Biochemist: The target is the PqqA binding protein from Klebsiella pneumoniae: MQKTSIVAFRRGYRLQWEAAQESHVILYPEGMAKLNETAAAILELVDGRRDVAAIIAMLNERFPEAGGVDDDVIEFLQIACQQKWITCREPE

The starting nanobody is: EVQLVESGGGVVQPGGSLRLSCAASGFIFGDHNTYWYRQAAGIERELIASITKDGSIKYVDSVKGRFTISRDNSENTMYLQMNSLRAEDTGLYYCATELERPYFSVLVWGQGTLVTVSS

The two are predicted to dock like this:
């Protein structure tokens, strides 16, 4: 995955706040995954138009005390793509 | 492989009782947060009771005082004792466990056991 990669949710997958679990979840037809705060913050910025660099920049602005989130964002988005929650494509 | 098998569902009159069981394989209930969910026709699954791995128990208001969640770690089985059943308790009952991963956990479900409360 490159910082120029563009990410979008796959059809049938959605991010939702689950009040009973007090967490964000990814919902899909045959299951659910509960997200930690890092994963939720990343996936809230996935819109099919932003690349990874834009997501990192927005998170670094939101969490300046974190000391840079680049590696966590890339690692998690690679995992989410492997899980088929999102599509991970390179721009032409 | 992680598996959950629910049993104990059936048809019961309003005011009656049922005891649901959830047998687990591939993991130990005491090491995980575990749940009972239910699903009425045309509605998404709702959480009704939980036991955390630390032993904390919670219920939603609609079942408090009527339902009791428990688990028996020696048999690796979770239970839901349902008393004072009402028509609105009709639905498919699922047990679930969280499998923890970096950044997220996955809920694993059983096939469900049907509870019908009718006169």
């Amino acid at each position: 995955m490159q910082k120029t990669s563009i990410v979008a949710f796959r059809r049938g997958y959605r991010l939702q706040w689950e009040a009973a679990q007090e967490s964000h979840v990814i919902l899909y037809p045959e299951g659910m995954a509960k997200l930690n705060e890092t994963a939720a913050a990343i996936l809230e910025l996935v819109d099919g138009r932003r690349d990874v660099a834009a997501i990192i920049a927005m998170l670094n602005e939101r969490f300046p005390e974190a000391g840079g989130v680049d590696d966590d964002v890339i690692e998690f988005l690679q995992i989410a793509c492997q899980q088929k929650w999102i599509t991970c494509r390179e721009p032409e | 492989e992680v598996q959950l098998v629910e049993s104990g569902g059936g048809v019961v009159q309003p005011g009656g009782s049922l005891r649901l069981s959830c047998a687990a394989s591939g993991f130990i209930f005491g090491d995980h947060n575990t749940y009972w969910y239910r699903q009425a026709a045309g509605i998404e699954r709702e959480l009704i009771a939980s036991i955390t791995k630390d032993g904390s128990i919670k219920y939603v208001d609609s079942v408090k005082g009527r339902f009791t969640i428990s688990r028996d770690n020696s048999e690796n089985t979770m239970y839901l004792q349902m008393n004072s059943l009402r028509a609105e308790d009709t639905g498919l009952y699922y047990c679930a466990t969280e499998l923890e991963r970096p950044y997220f956990s996955v809920l694993v479900w059983g096939q469900g056991t049907l509870v019908t409360v009718s006169s």

Structural biologist: All the structures and binding effects we discuss are computed predictions, not laboratory measurements.

Biochemist: Numbering each chain sequentially, the first step is S105I in the binder's CDR3 loop. What happens?

Structural biologist: S105 shares a backbone hydrogen bond with target K34. With isoleucine, predicted affinity decreases sharply, and no reliable binding arrangement emerges. A bulky, branched side chain may not fit where the two backbones meet, so serine stays.

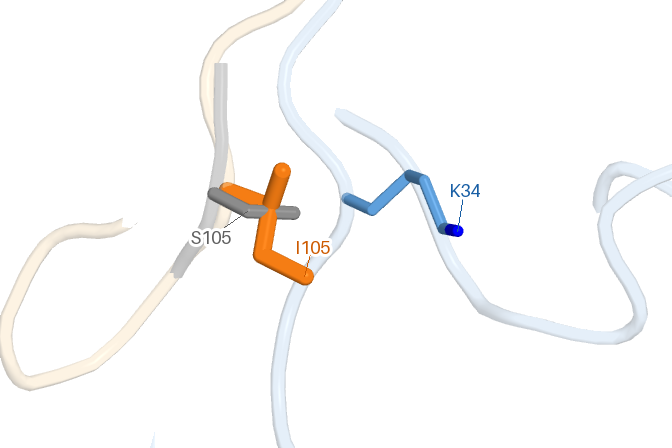
Binder change S105I beside target K34, with the old side chain in gray, the new one in orange and the target in blue. The close-ups each come from a single predicted structure, whose polar contacts are dashed; the discussion ignores those that don't recur across predictions.

Biochemist: What about F104G/V106M, in the same loop?

Structural biologist: F104 rests against target L35, I79, Q83 and W85, while V106 grazes target Y28, M32 and A33. The pair outperforms the start in silico and becomes the best design so far. Neither new residue makes much contact, but binder P102 gains a backbone hydrogen bond to target N36 and contact with I79, while binder Y103 trades target T38 and E75 for A33. The loop may settle more comfortably, though this step alone cannot credit either change.

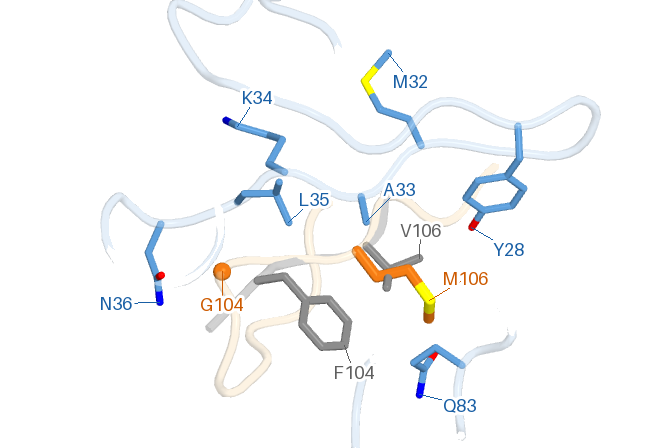
F104G/V106M with target Y28, M32 through N36, and Q83.

Biochemist: Building on that, how does P102N/Y103Q fare?

Structural biologist: Both old residues make backbone hydrogen bonds with target N36. P102 also touches target I79, and Y103 nestles among target A33, F76, I79 and W85. The pair is predicted to be strongly deleterious and is dropped. No convincing complex forms, perhaps because the proline's rigidity and the tyrosine's ring disappear together.

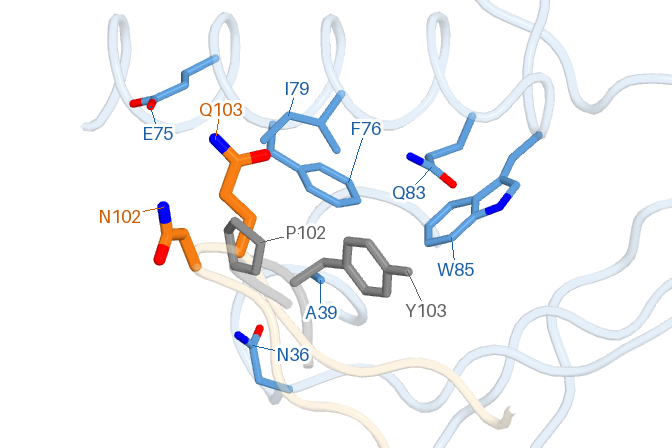
P102N/Y103Q overlaid on the earlier complex, near target N36, F76, I79 and W85.

Biochemist: And S105G/L107F?

Structural biologist: S105 pairs its backbone with target K34, while L107 does so with target M32 and leans on K34. The variant underperforms the best design so far in silico and is set aside. It binds in a different arrangement: G105 pairs with target N36, and F107 pairs with target K34 and touches A33. A flexible glycine might let the loop slip along the target's strand, but either change could contribute.

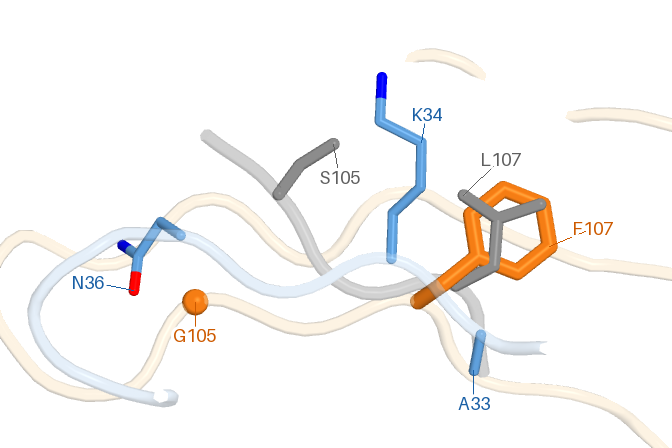
S105G/L107F near target A33, K34 and N36, with the old binder superimposed on the new arrangement.

Biochemist: What does Y103F/G104R do?

Structural biologist: Y103 bonds with target N36 and lies against A33, F76, I79 and W85, while G104 only brushes target K34, L35 and N36. Predicted affinity decreases greatly, so neither change is kept. The binder cannot be placed with confidence. Arginine may crowd the loop or be repelled by target K34, although the missing tyrosine hydroxyl could also matter.

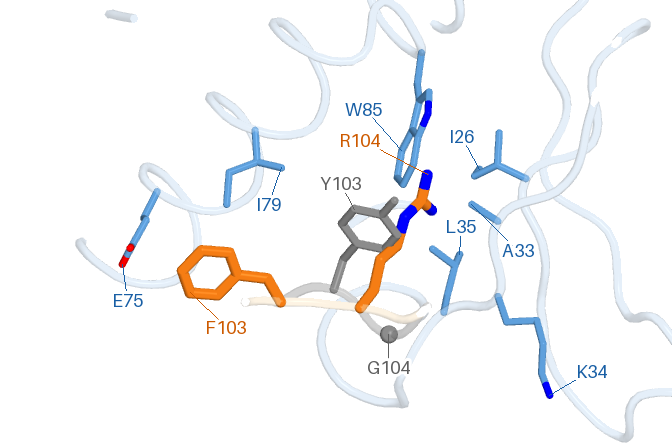
Y103F/G104R overlaid on the earlier complex, near target A33, K34, L35, I79 and W85.

Biochemist: Suppose the binder gets its valine back, with M106V?

Structural biologist: M106 makes only glancing contact with target M32 and A33. The change is predicted to be beneficial and is carried forward. Valine touches those residues and target Y28 just as lightly, while binder Y103 gains target Q83 and binder P102 loses target I79. The contacts offer no clear explanation, though valine's preference for extended strands may help. F104G is now the only difference from the start, so it earns the credit for the earlier gain.

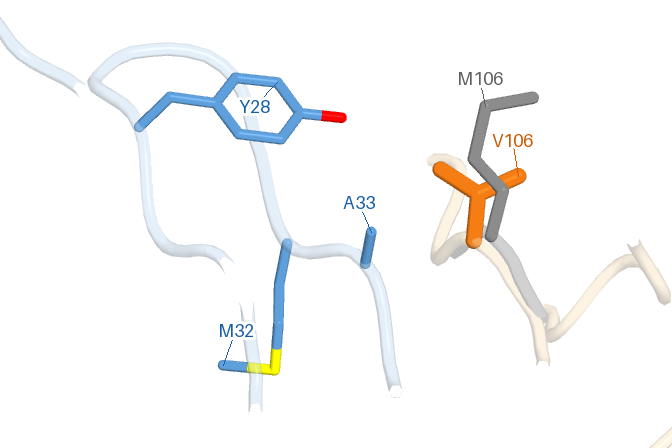
M106V with target Y28, M32 and A33.

Biochemist: How about P102L on that design?

Structural biologist: P102 makes a backbone hydrogen bond to target N36. Leucine underperforms by a wide margin in silico, so proline remains. The bond survives, and the only contact lost is between binder Y103 and target Q83, which seems too little to explain the result. Proline's ring probably helps hold the loop in shape.

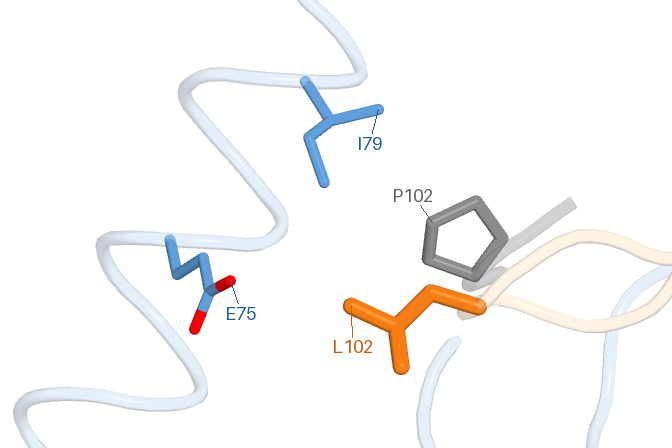
P102L with target E75 and I79.

Biochemist: What happens with L107F alone?

Structural biologist: L107 has its backbone bond with target M32 and its side chain against K34. Predicted affinity increases, making this the best design so far. Phenylalanine keeps both interactions and also lies against target Q21 and M32. Its broad ring plausibly covers their hydrocarbon portions better, outweighing the contacts lost between binder Y103 and target Q83, and between binder W109 and target G31. That points to glycine as the problem in S105G/L107F, although that variant also carried M106.

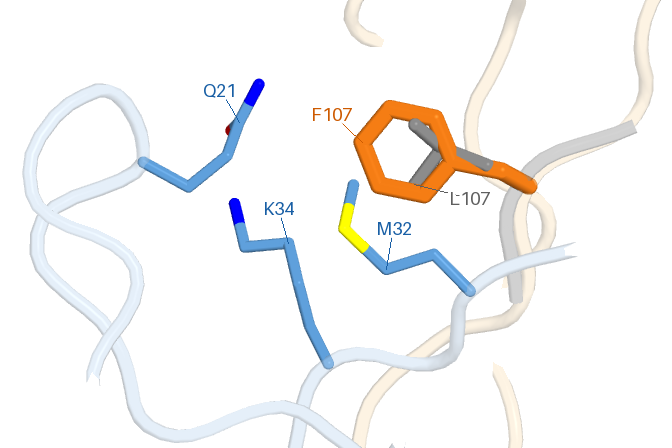
L107F with target Q21, M32 and K34.

Biochemist: With F107 in place, what does Y103H do?

Structural biologist: Y103 makes backbone hydrogen bonds with target N36 and sets its ring against F76, I79 and W85. Histidine is predicted to be deleterious and is not adopted. It retains the backbone pairing and still reaches target F76 and W85, but loses I79 and some hydrogen bonding to N36. A smaller, more polar ring likely suits this hydrophobic patch less well.

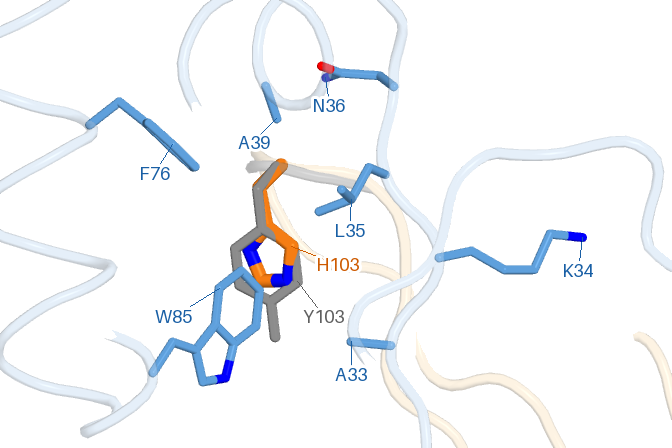
Y103H with target residues including N36, F76 and W85.

Biochemist: And Y103G?

Structural biologist: This replaces the same tyrosine, bonded to target N36 and seated on F76, I79 and W85. Predicted affinity decreases steeply, so tyrosine stays. Glycine keeps only the backbone pairing, while binder P102 loses its bond to target N36 and picks up I79. Backbone pairing apparently cannot make up for an uncovered hydrophobic patch, and glycine may also loosen the loop.

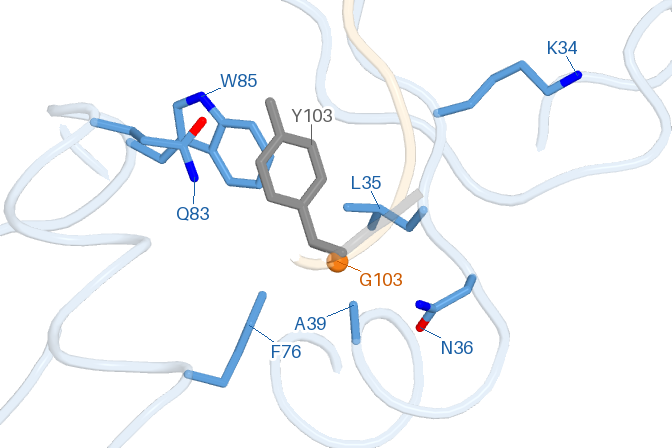
Y103G with target residues including N36, F76, Q83 and W85.

Biochemist: What about E98T, earlier in CDR3?

Structural biologist: E98 lies against target K34 and forms a salt bridge with it. In silico, the variant underperforms the best design so far, and glutamate is retained. Threonine makes no lasting contact with the target. It has no charge to complement the lysine and is probably too short to reach it.

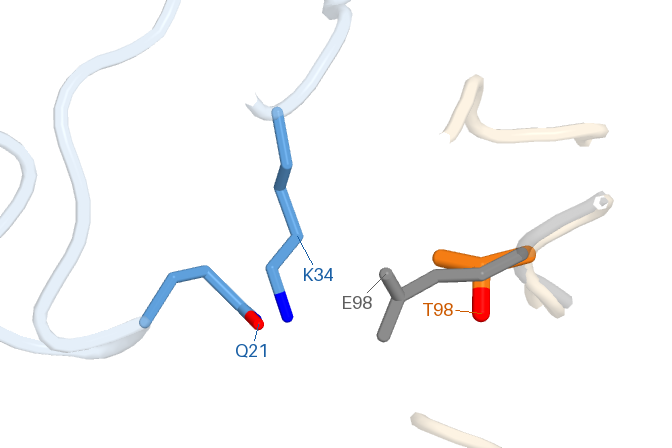
E98T with target Q21 and K34.

Biochemist: How does F107W compare?

Structural biologist: F107 covers target Q21, M32 and K34 and pairs with the M32 backbone. Tryptophan is predicted to be highly deleterious and is discarded. There is no dependable complex to inspect, but the double ring may be too large to fit while the backbones stay paired.

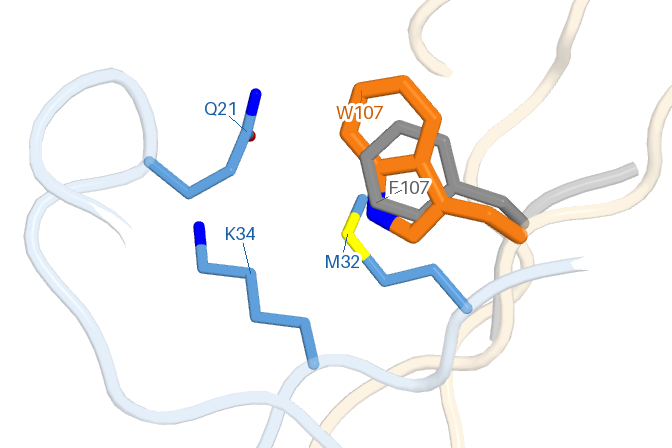
F107W with target Q21, M32 and K34.

Biochemist: What is the effect of G104W?

Structural biologist: G104 just skims target K34 and N36. The variant underperforms badly in silico, so glycine stays. The binder docks differently, with tryptophan against target T38, A39, E75, F76 and I79 and hydrogen bonded to the D72 backbone. Those contacts seem to come at the expense of the loop's overall fit, consistent with glycine also being favored over phenylalanine here.

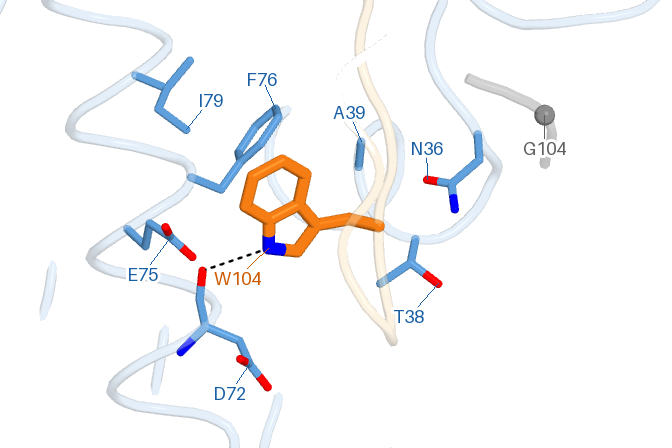
G104W near target T38, A39, D72, E75, F76 and I79, with the old binder superimposed on the new arrangement.

Biochemist: And Y35E, in the binder's CDR1?

Structural biologist: Y35 rests on target Q21 and hydrogen bonds to it. There is a large decrease in predicted affinity, and the change is dropped. Glutamate hardly reaches Q21, and binder E98 loses its close packing against target K34. The tyrosine probably supplies both the reach and the flat surface needed to hold the glutamine.

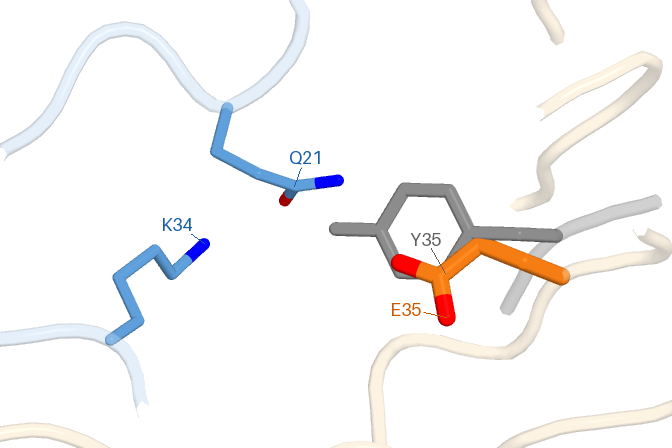
Y35E with target Q21 and K34.

Biochemist: What does F107S give?

Structural biologist: Again, F107 spans target Q21, M32 and K34, with a backbone bond to M32. Serine is predicted to be severely deleterious, so phenylalanine remains. The binder finds no well-defined position, presumably because a small polar side chain cannot supply the packing that supports this end of the paired strands.

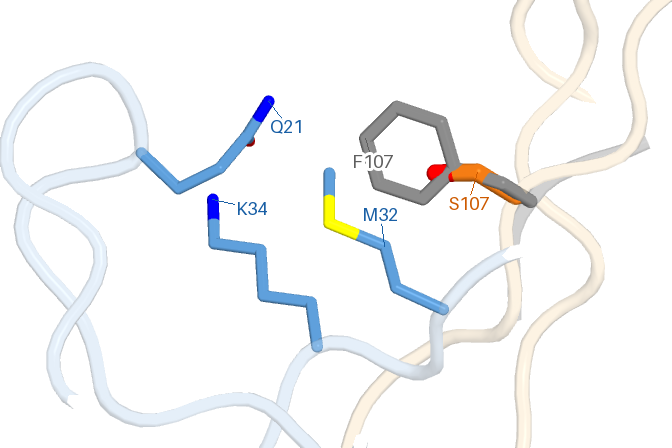
F107S with target Q21, M32 and K34.

Biochemist: How about Y103L/S105G?

Structural biologist: Y103 engages target N36, F76, I79 and W85, and S105 pairs with the backbone of target K34. Predicted affinity decreases sharply, and the pair is not kept. The modelled complex is too uncertain to give contacts. Losing the aromatic ring, making the strand more flexible, or both could be responsible.

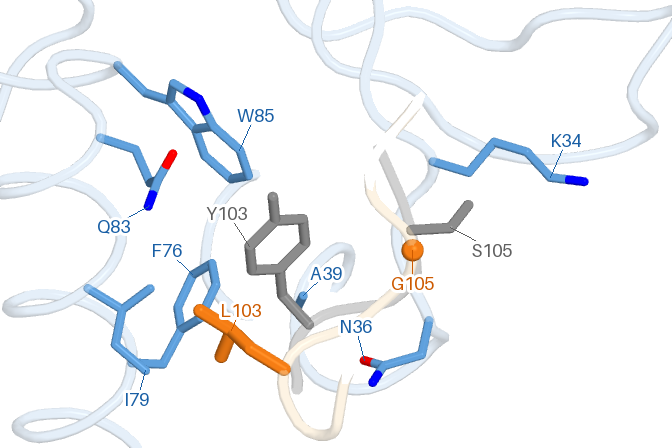
Y103L/S105G overlaid on the earlier complex, near target K34, N36, F76, I79 and W85.

Biochemist: Which design is best overall?

Structural biologist: The one carrying F104G/L107F. It far outperforms the start in silico, with moderate confidence in its predicted interface. Its sequence is: EVQLVESGGGVVQPGGSLRLSCAASGFIFGDHNTYWYRQAAGIERELIASITKDGSIKYVDSVKGRFTISRDNSENTMYLQMNSLRAEDTGLYYCATELERPYGSVFVWGQGTLVTVSS

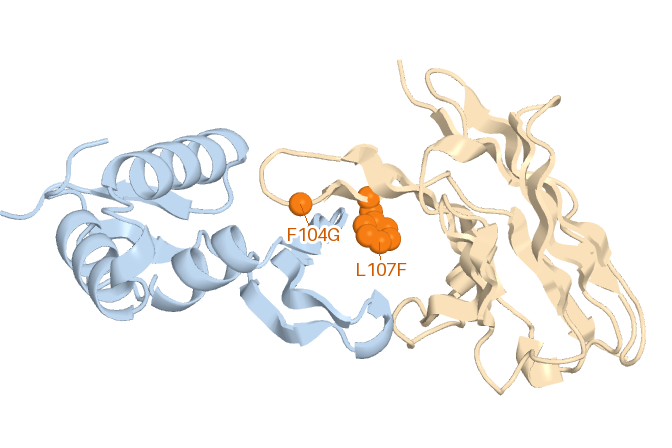
The whole final complex, with the target in pale blue, the binder in pale orange and the side chains that differ from the start as orange spheres.

Biochemist: So what does this target want from a binder?

Structural biologist: The predictions favor a CDR3 that runs alongside the target's strand and adjoining loop, pairing the backbones of binder Y103, S105 and F107 with target N36, K34 and M32. An aromatic ring holds each end. Tyrosine at binder position 103 covers target F76, I79 and W85 better than histidine or glycine. Phenylalanine at 107 suits target Q21, M32 and K34 better than leucine, and far better than small serine or bulky tryptophan.

Within the binder's loop, the predictions prefer rigid P102, tiny G104, small S105 and strand-forming V106, probably for the shape they allow. Around it, they favor acidic E98 opposite target K34 and aromatic, hydrogen-bonding Y35 against target Q21. Binder framework residues Y37 and L47 also meet target Q21 and A20 respectively, but no step varies them.

For predicted affinity, avoid bulk at binder positions 104 and 105, and be wary of glycine at 105, though it appears only alongside other changes. Avoid giving up the proline, the salt bridge or the rings at 35, 103 and 107, and judge each side chain by how well the whole loop fits as well as by what it touches.